The target is a DUF3077 domain-containing protein from Pseudomonas.

Target sequence: MTDLSNGYTTAGVATFLDMYRVQPGIPFERVLEEVSVILGCVRELSEQEQVNPVSITALHYLSAMAKALLNDLEVGRNSVH

Starting minibinder sequence: MSEEKKKYKQAFKDGKEKVKEIESSNLEDFTKKETIELMKKFVEVMIKILKALIKILKDEEAKKAAEKALKTAKEALEVTEKKQ

The two are predicted to dock like this:
């Protein structure tokens, strides 16, 4: 089975934190694996007994990263058309 | 199948709008309770997007990655709910 979504890669246009940009050409599988890692980090932050200012900053960064990845994935999917 | 792609696109659009609302929040003013609620909302959006995505993915490796991400998101949701 090689009917892959190889035509579905990141567009390379999403930016975040006014400093970073998602690289183009990253396969959806790789993006989703990264999203899984990001979600695991949010789980770890949620397990802390004390939510502190560092946790808030981390959530901000992780949220921005996940949003940019998903946005670039969605744009990339449309660009294949 | 076209209906599945339309459902995915709508779920993704709705999710992006919700994340945009979350990102526009002033995190520096958030209390501990508000921060946990934001984490929960973020995870809930991710769950909806991942469920819709899994329905349209054809590649088994991408589908497996999405299902793993979904499992992680459900675990994160459970933790945020315990903290409320």
């Amino acid at each position: 089975m090689t009917d892959l979504s190889n035509g579905y890669t990141t567009a390379g246009v999403a930016t975040f934190l006014d400093m970073y940009r998602v690289q183009p050409g990253i396969p959806f599988e790789r993006v989703l694996e990264e999203v899984s890692v990001i979600l695991g980090c949010v789980r770890e932050l949620s397990e802390q007994e004390q939510v502190n200012p560092v946790s808030i900053t981390a959530l901000h960064y992780l949220s921005a990263m996940a949003k940019a990845l998903l946005n670039d994935l969605e744009v990339g999917r449309n660009s294949v058309h | 199948m076209s209906e599945e792609k339309k459902k995915y696109k709508q779920a993704f659009k709705d999710g992006k709008e919700k994340v945009k609302e979350i990102e526009s929040s002033n995190l520096e003013d958030f209390t501990k309770k508000e921060t946990i609620e934001l984490m929960k909302k973020f995870v809930e959006v991710m769950i909806k997007i991942l469920k819709a995505l899994i329905k349209i993915l054809k590649d088994e490796e991408a589908k497996k990655a999405a299902e793993k991400a979904l499992k992680t998101a459900k675990e994160a949701l459970e933790v945020t709910e315990k903290k409320q």

All structures and binding outcomes here are computed predictions, not measurements.

## Step 1: Positions 61 and 73

The predicted effect of Glu61→Lys/Ala73→Gly on binding is strongly favorable, and the pair becomes the baseline. On the binder's third helix, Glu61 sits against target Glu29, acid beside acid. Lysine keeps the contact and removes the like-charge pairing. Further along, Ala73 rests on target Leu39, which glycine only grazes. Relief of repulsion is the likelier explanation, although the two substitutions are not tested separately.

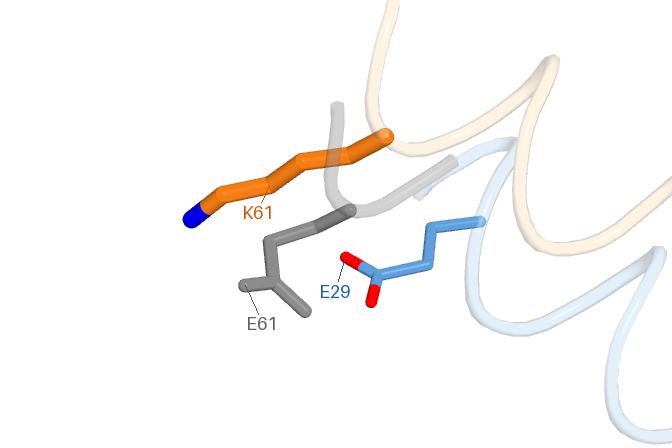
Glu61→Lys beside target Glu29, with the old side chain in gray, the new one in orange and the target in blue. Only one of the repeated predictions is pictured each time, with dashes for its possible hydrogen bonds; the text counts only contacts that most of the models share.

## Step 2: Positions 39 and 53

With Met39→Gln/Leu53→Pro, predicted affinity falls sharply, so the baseline stands. Both positions lie on the binder's second helix, where Met39 nestles among target Val42, Leu45, Ser46 and Leu59, and Leu53 meets target Leu73. The variant cannot be placed reliably on the target. A polar amide in a largely hydrophobic patch could be responsible, as could a helix-breaking proline.

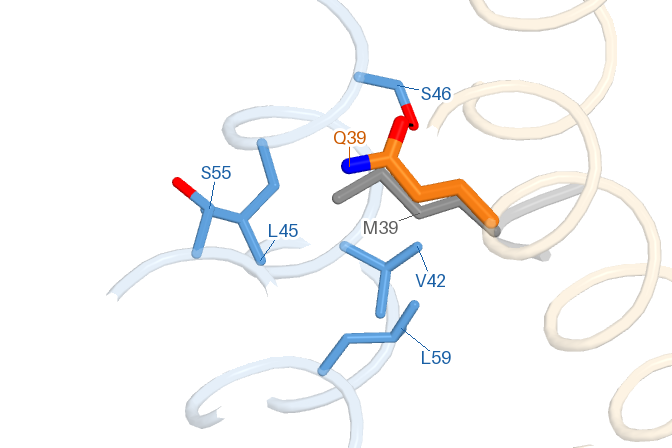
Met39→Gln with target Val42, Leu45, Ser46 and Leu59.

## Step 3: Position 65

Ala65→Phe is computed to be unfavorable for binding and is dropped. This third-helix alanine lies against target Glu29 and Leu32, and the ring extends the contact to Glu33. A bulky hydrophobic group may be poorly suited to a spot flanked by carboxylates.

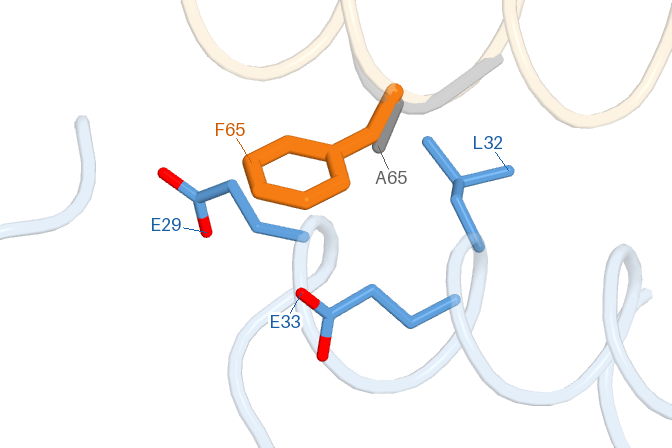
Ala65→Phe with target Glu29, Leu32 and Glu33.

## Step 4: Position 39

Introduced into the baseline, Met39→Leu produces a predicted loss in binding and is not kept. Leucine touches the same target residues as methionine, and contacts even appear elsewhere, including a hydrogen bond from binder Lys16 to target Asn71. The contacts do not explain the loss, though flexible, unbranched methionine may simply fit better.

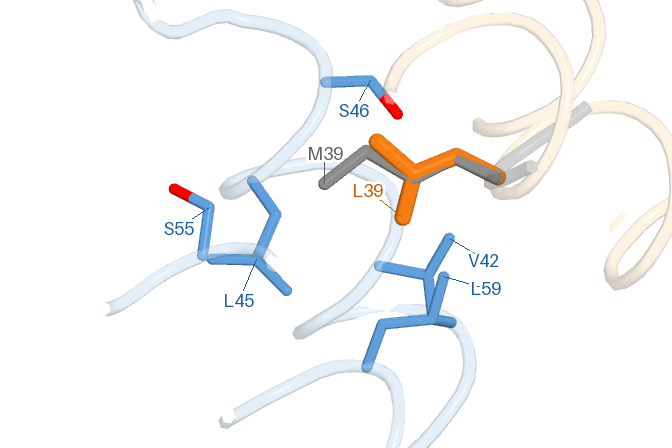
Met39→Leu among target Val42, Leu45, Ser46 and Leu59.

## Step 5: Position 79

The modelled effect of Val79→Phe on binding is unfavorable, so valine stays. Near the end of the third helix, it fits against target Arg43, Ser46 and Glu47. Phenylalanine keeps Arg43 and Glu47 but loses Ser46, suggesting that the ring is too large to settle into the same space.

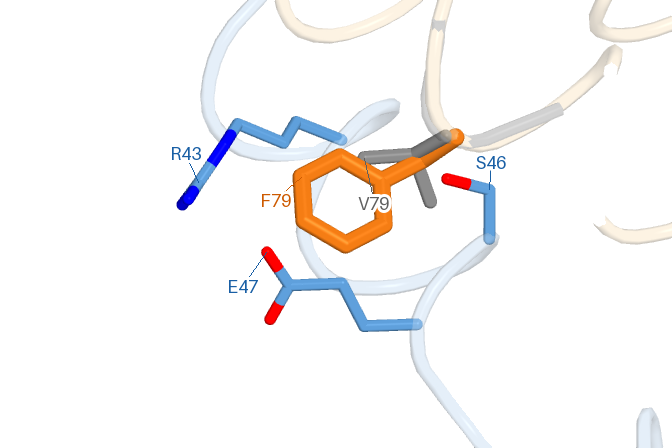
Val79→Phe with target Arg43, Ser46 and Glu47.

## Step 6: Position 5

For Lys5→Glu, predicted affinity rises substantially, making this the new baseline. On the first helix, Lys5 holds a positive charge near target Arg77, and glutamate turns that repulsive pairing into a salt bridge. Binder Tyr8 also gains a hydrogen bond to target Glu74 and leans on Arg77. These gains apparently outweigh the lost contacts of binder Lys16 and Val79 with target Lys67 and Arg43, and the approach of binder Lys9 to the like-charged Arg77.

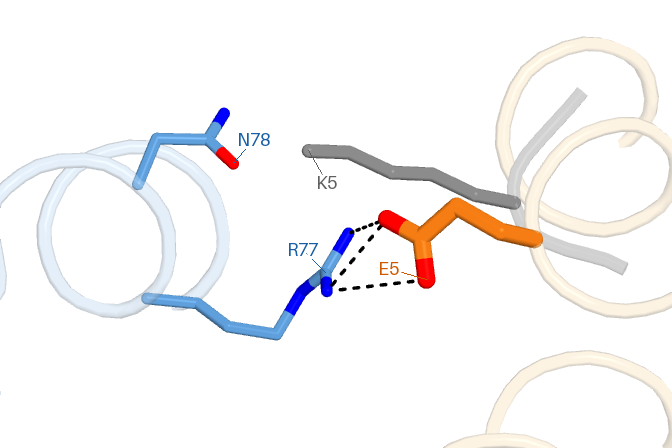
Lys5→Glu with target Arg77 and Asn78.

## Step 7: Position 8

Tyr8→Arg comes out unfavorable for predicted binding and is set aside. The first-helix tyrosine hydrogen-bonds to target Glu74 and lies against both Glu74 and Arg77. Arginine forms a salt bridge with Glu74 but brings positive charge near Arg77, while binder Lys9 loses its salt bridge to Glu74 and its hydrogen bond to target Asn78. The new bridge seems merely to replace an old one, at the cost of the ring's packing.

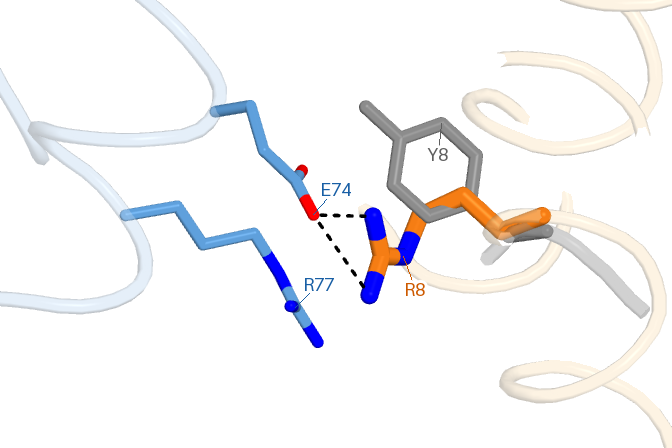
Tyr8→Arg with target Glu74 and Arg77.

## Step 8: Positions 46 and 61

Added to the baseline, Met46→Thr/Lys61→Glu produces a large loss in computed binding, and neither is kept. From the second helix, Met46 spans target Leu39, Ala66 and Leu70, whereas the shorter threonine reaches only Leu39. Position 61 still touches target Glu29, but once more with an acid. Lost hydrophobic packing and a less suitable charge may both contribute.

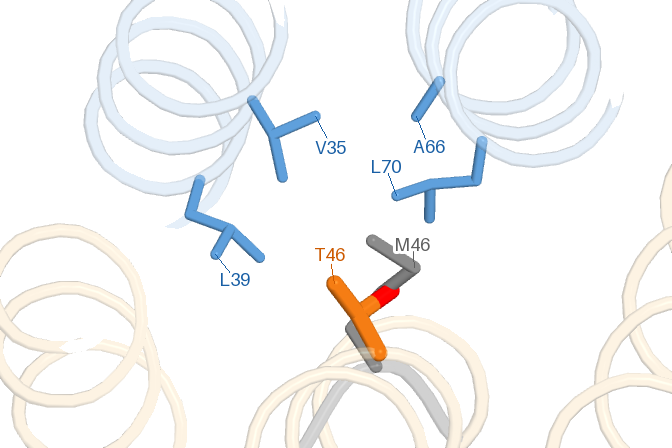
Met46→Thr with target Val35, Leu39, Ala66 and Leu70.

## Step 9: Position 42

The expected effect of Phe42→Arg on binding is unfavorable, leaving the baseline unchanged. Midway along the second helix, the ring covers target Ile38, Val42, Ser63 and Ala66. Arginine instead hydrogen-bonds to target His60 and Ser63 and lies along Ala64 and Lys67. The binder shifts, and its Glu5 and Tyr8 lose their links to target Arg77 and Glu74. The charged group probably cannot use the ring's hydrophobic seat.

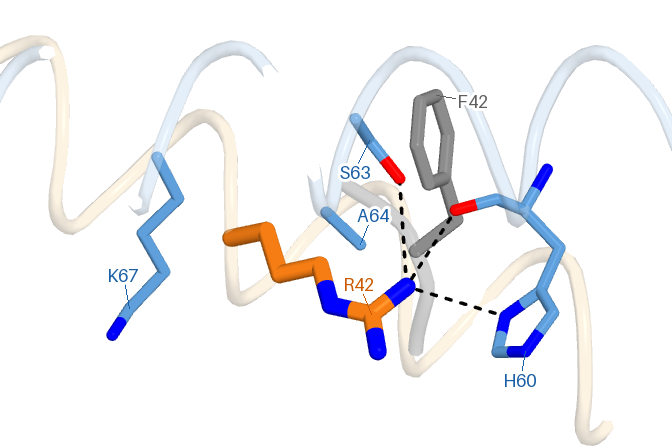
Phe42→Arg with target His60, Ser63, Ala64 and Lys67, the old binder superposed on the new pose.

## Step 10: Position 31

With Thr31→Met, modelled affinity falls steeply, so threonine is retained. Neither side chain makes a lasting contact with the target from this loop between the first two helices. However, binder Leu27 and Phe30 both lose their hold on target Ile56, which hints at an indirect effect on the loop's shape.

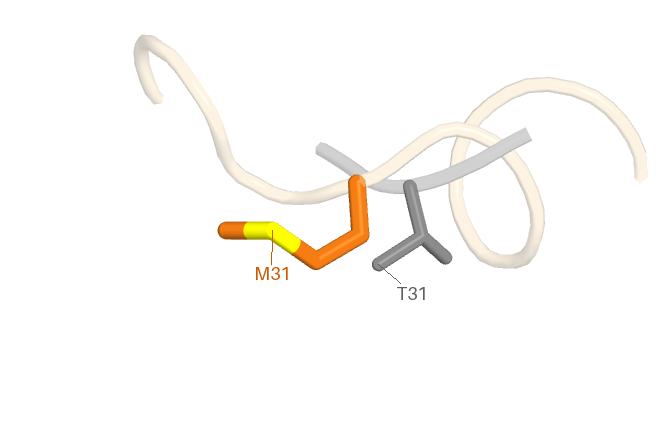
Thr31→Met, with no target residue near enough to show.

## Step 11: Positions 31 and 65

Thr31→Tyr/Ala65→Met is predicted to be unfavorable for binding and is not carried forward. Tyr31 likewise finds no stable partner on the target. Met65 touches target Glu29 and Leu32 and adds Glu33, as phenylalanine did. That fits a preference for a small residue at position 65, but the loop substitution could also account for the loss.

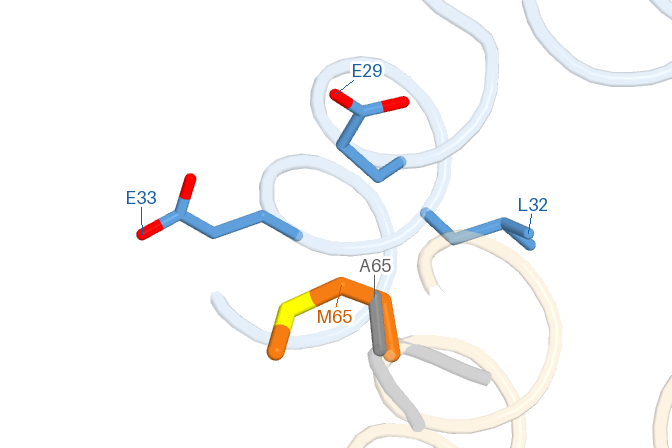
Ala65→Met with target Glu29, Leu32 and Glu33.

## Step 12: Position 62

Placed in the baseline, Ala62→Tyr produces a modelled loss in binding and is discarded. Early in the third helix, alanine touches target Phe28. Tyrosine also reaches target Glu29 and the target's own Tyr8, hydrogen-bonding to the latter's backbone. Meanwhile binder Tyr8, Thr35 and Ala66 lose contact with target Arg77, Val51 and Leu32, respectively, so making room for the ring may disturb the wider fit.

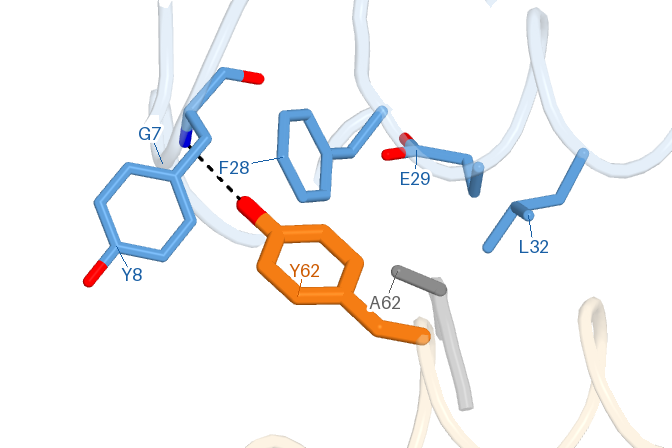
Ala62→Tyr with target Tyr8, Phe28, Glu29 and Leu32.

## Step 13: Position 12

The computed effect of Phe12→Leu on binding is favorable, and it joins the baseline. On the first helix, phenylalanine touches target Leu70, Asn71 and Glu74, while leucine keeps only Glu74. Binder Lys16 now settles against target Lys67 and Asn71, and binder Phe42 reaches target Leu59, although binder Tyr8 and Lys9 let go of target Arg77 and Asn78. The smaller side chain perhaps lets its neighbours seat better.

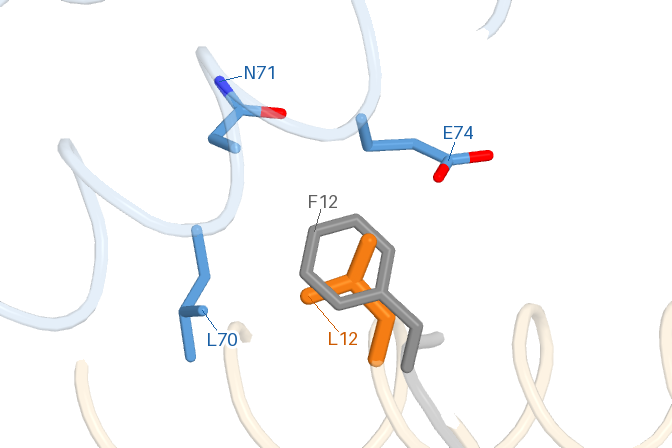
Phe12→Leu with target Leu70, Asn71 and Glu74.

## Step 14: Positions 27 and 73

For Leu27→Met/Gly73→Ile, predicted affinity drops far below the baseline, which stays in place. In the baseline, the binder's loop residue Leu27 rests on target Ile56, and Gly73 just brushes target Leu39. The variant has no dependable bound arrangement from which to read contacts. Isoleucine might crowd Leu39, or methionine might unsettle the loop.

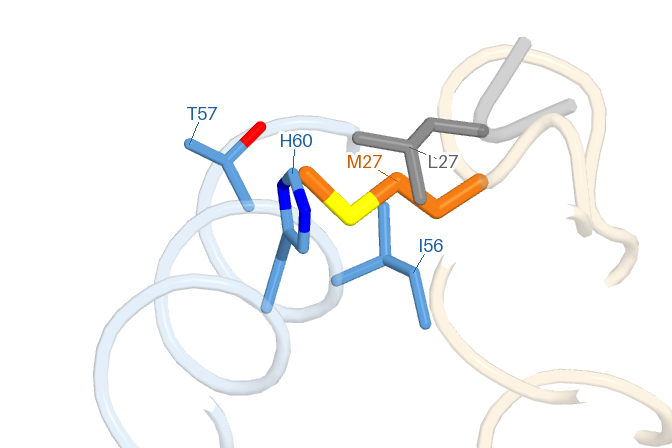
Leu27→Met with target Ile56, Thr57 and His60, the variant superposed on the earlier pose.

## Step 15: Positions 32 and 38

Lys32→Phe/Leu38→Val is strongly unfavorable for modelled binding, and both second-helix substitutions are dropped. Lys32 hydrogen-bonds to the backbone of target Glu49 and touches Val51. Phenylalanine lies along target Glu49, Gln50 and Val51 but cannot supply that bond. Val38 keeps leucine's contact with target Leu59, though binder Phe42 loses its own. The missing hydrogen bond is a plausible cause, but the shorter valine may matter too.

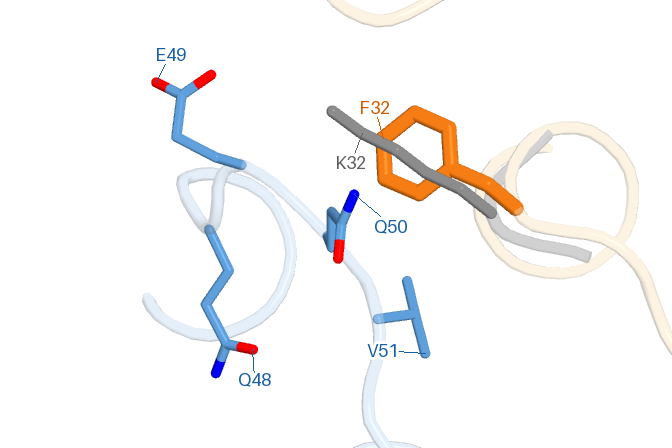
Lys32→Phe with target Gln48, Glu49, Gln50 and Val51.

## Step 16: Position 8

Introduced into the baseline, Tyr8→His produces a predicted loss in binding, so tyrosine remains. Histidine preserves the hydrogen bond to target Glu74 but not the packing against it. At the far end, binder Lys83 trades a salt bridge with target Glu49 for a hydrogen bond to the backbone of target Gln48. Taken with the arginine variant, this suggests that a polar link alone cannot replace tyrosine's fit.

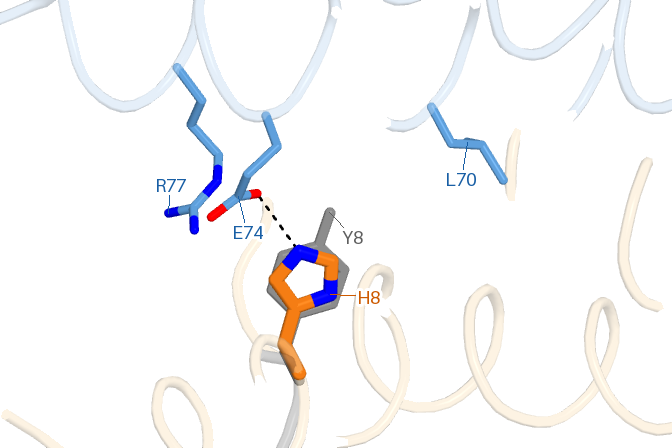
Tyr8→His with target Leu70, Glu74 and Arg77.

## The resulting design

The best design overall is the baseline from step 13. It carries Lys5→Glu/Phe12→Leu/Glu61→Lys/Ala73→Gly and is predicted to bind far better than the start, with a confidently modelled interface.

Final sequence: MSEEEKKYKQALKDGKEKVKEIESSNLEDFTKKETIELMKKFVEVMIKILKALIKILKDEKAKKAAEKALKTGKEALEVTEKKQ

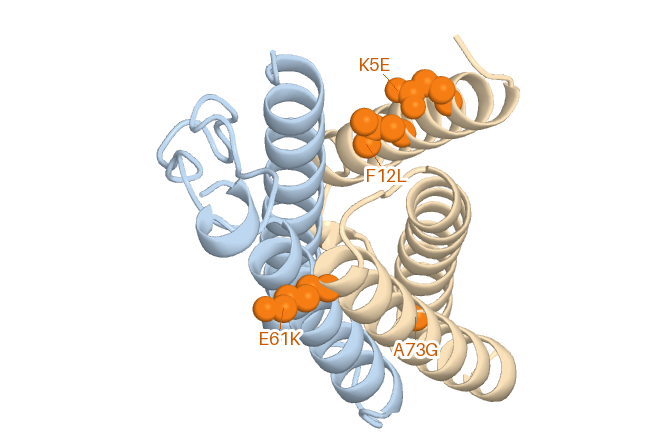
The final complex, with the target in pale blue, the binder in pale orange and side chains that differ from the start as orange spheres.

## What this target wants

The predictions favor a hydrophobic centre on the binder's second helix, with Met39, Phe42 and Met46 covering the target surface around Leu39, Val42, Leu59 and Leu70. Even leucine falls short at position 39. Around that centre they favor complementary charge: an acid at binder position 5 facing target Arg77 and, on evidence from paired substitutions, lysine at 61 facing target Glu29.

On the binder's first helix, tyrosine is preferred at position 8 against target Glu74, and leucine over phenylalanine at 12. The favored design also keeps the native loop around its Thr31 and the hydrogen bond from its Lys32 to the target backbone.

Along the third helix, the predictions favor small side chains: alanine at 62 and 65, valine at 79 and, less certainly, glycine at 73. They argue against polar or charged residues in the hydrophobic centre, like charges facing across the interface, and aromatic rings at 62, 65 or 79, even where the larger side chain touches more of the target.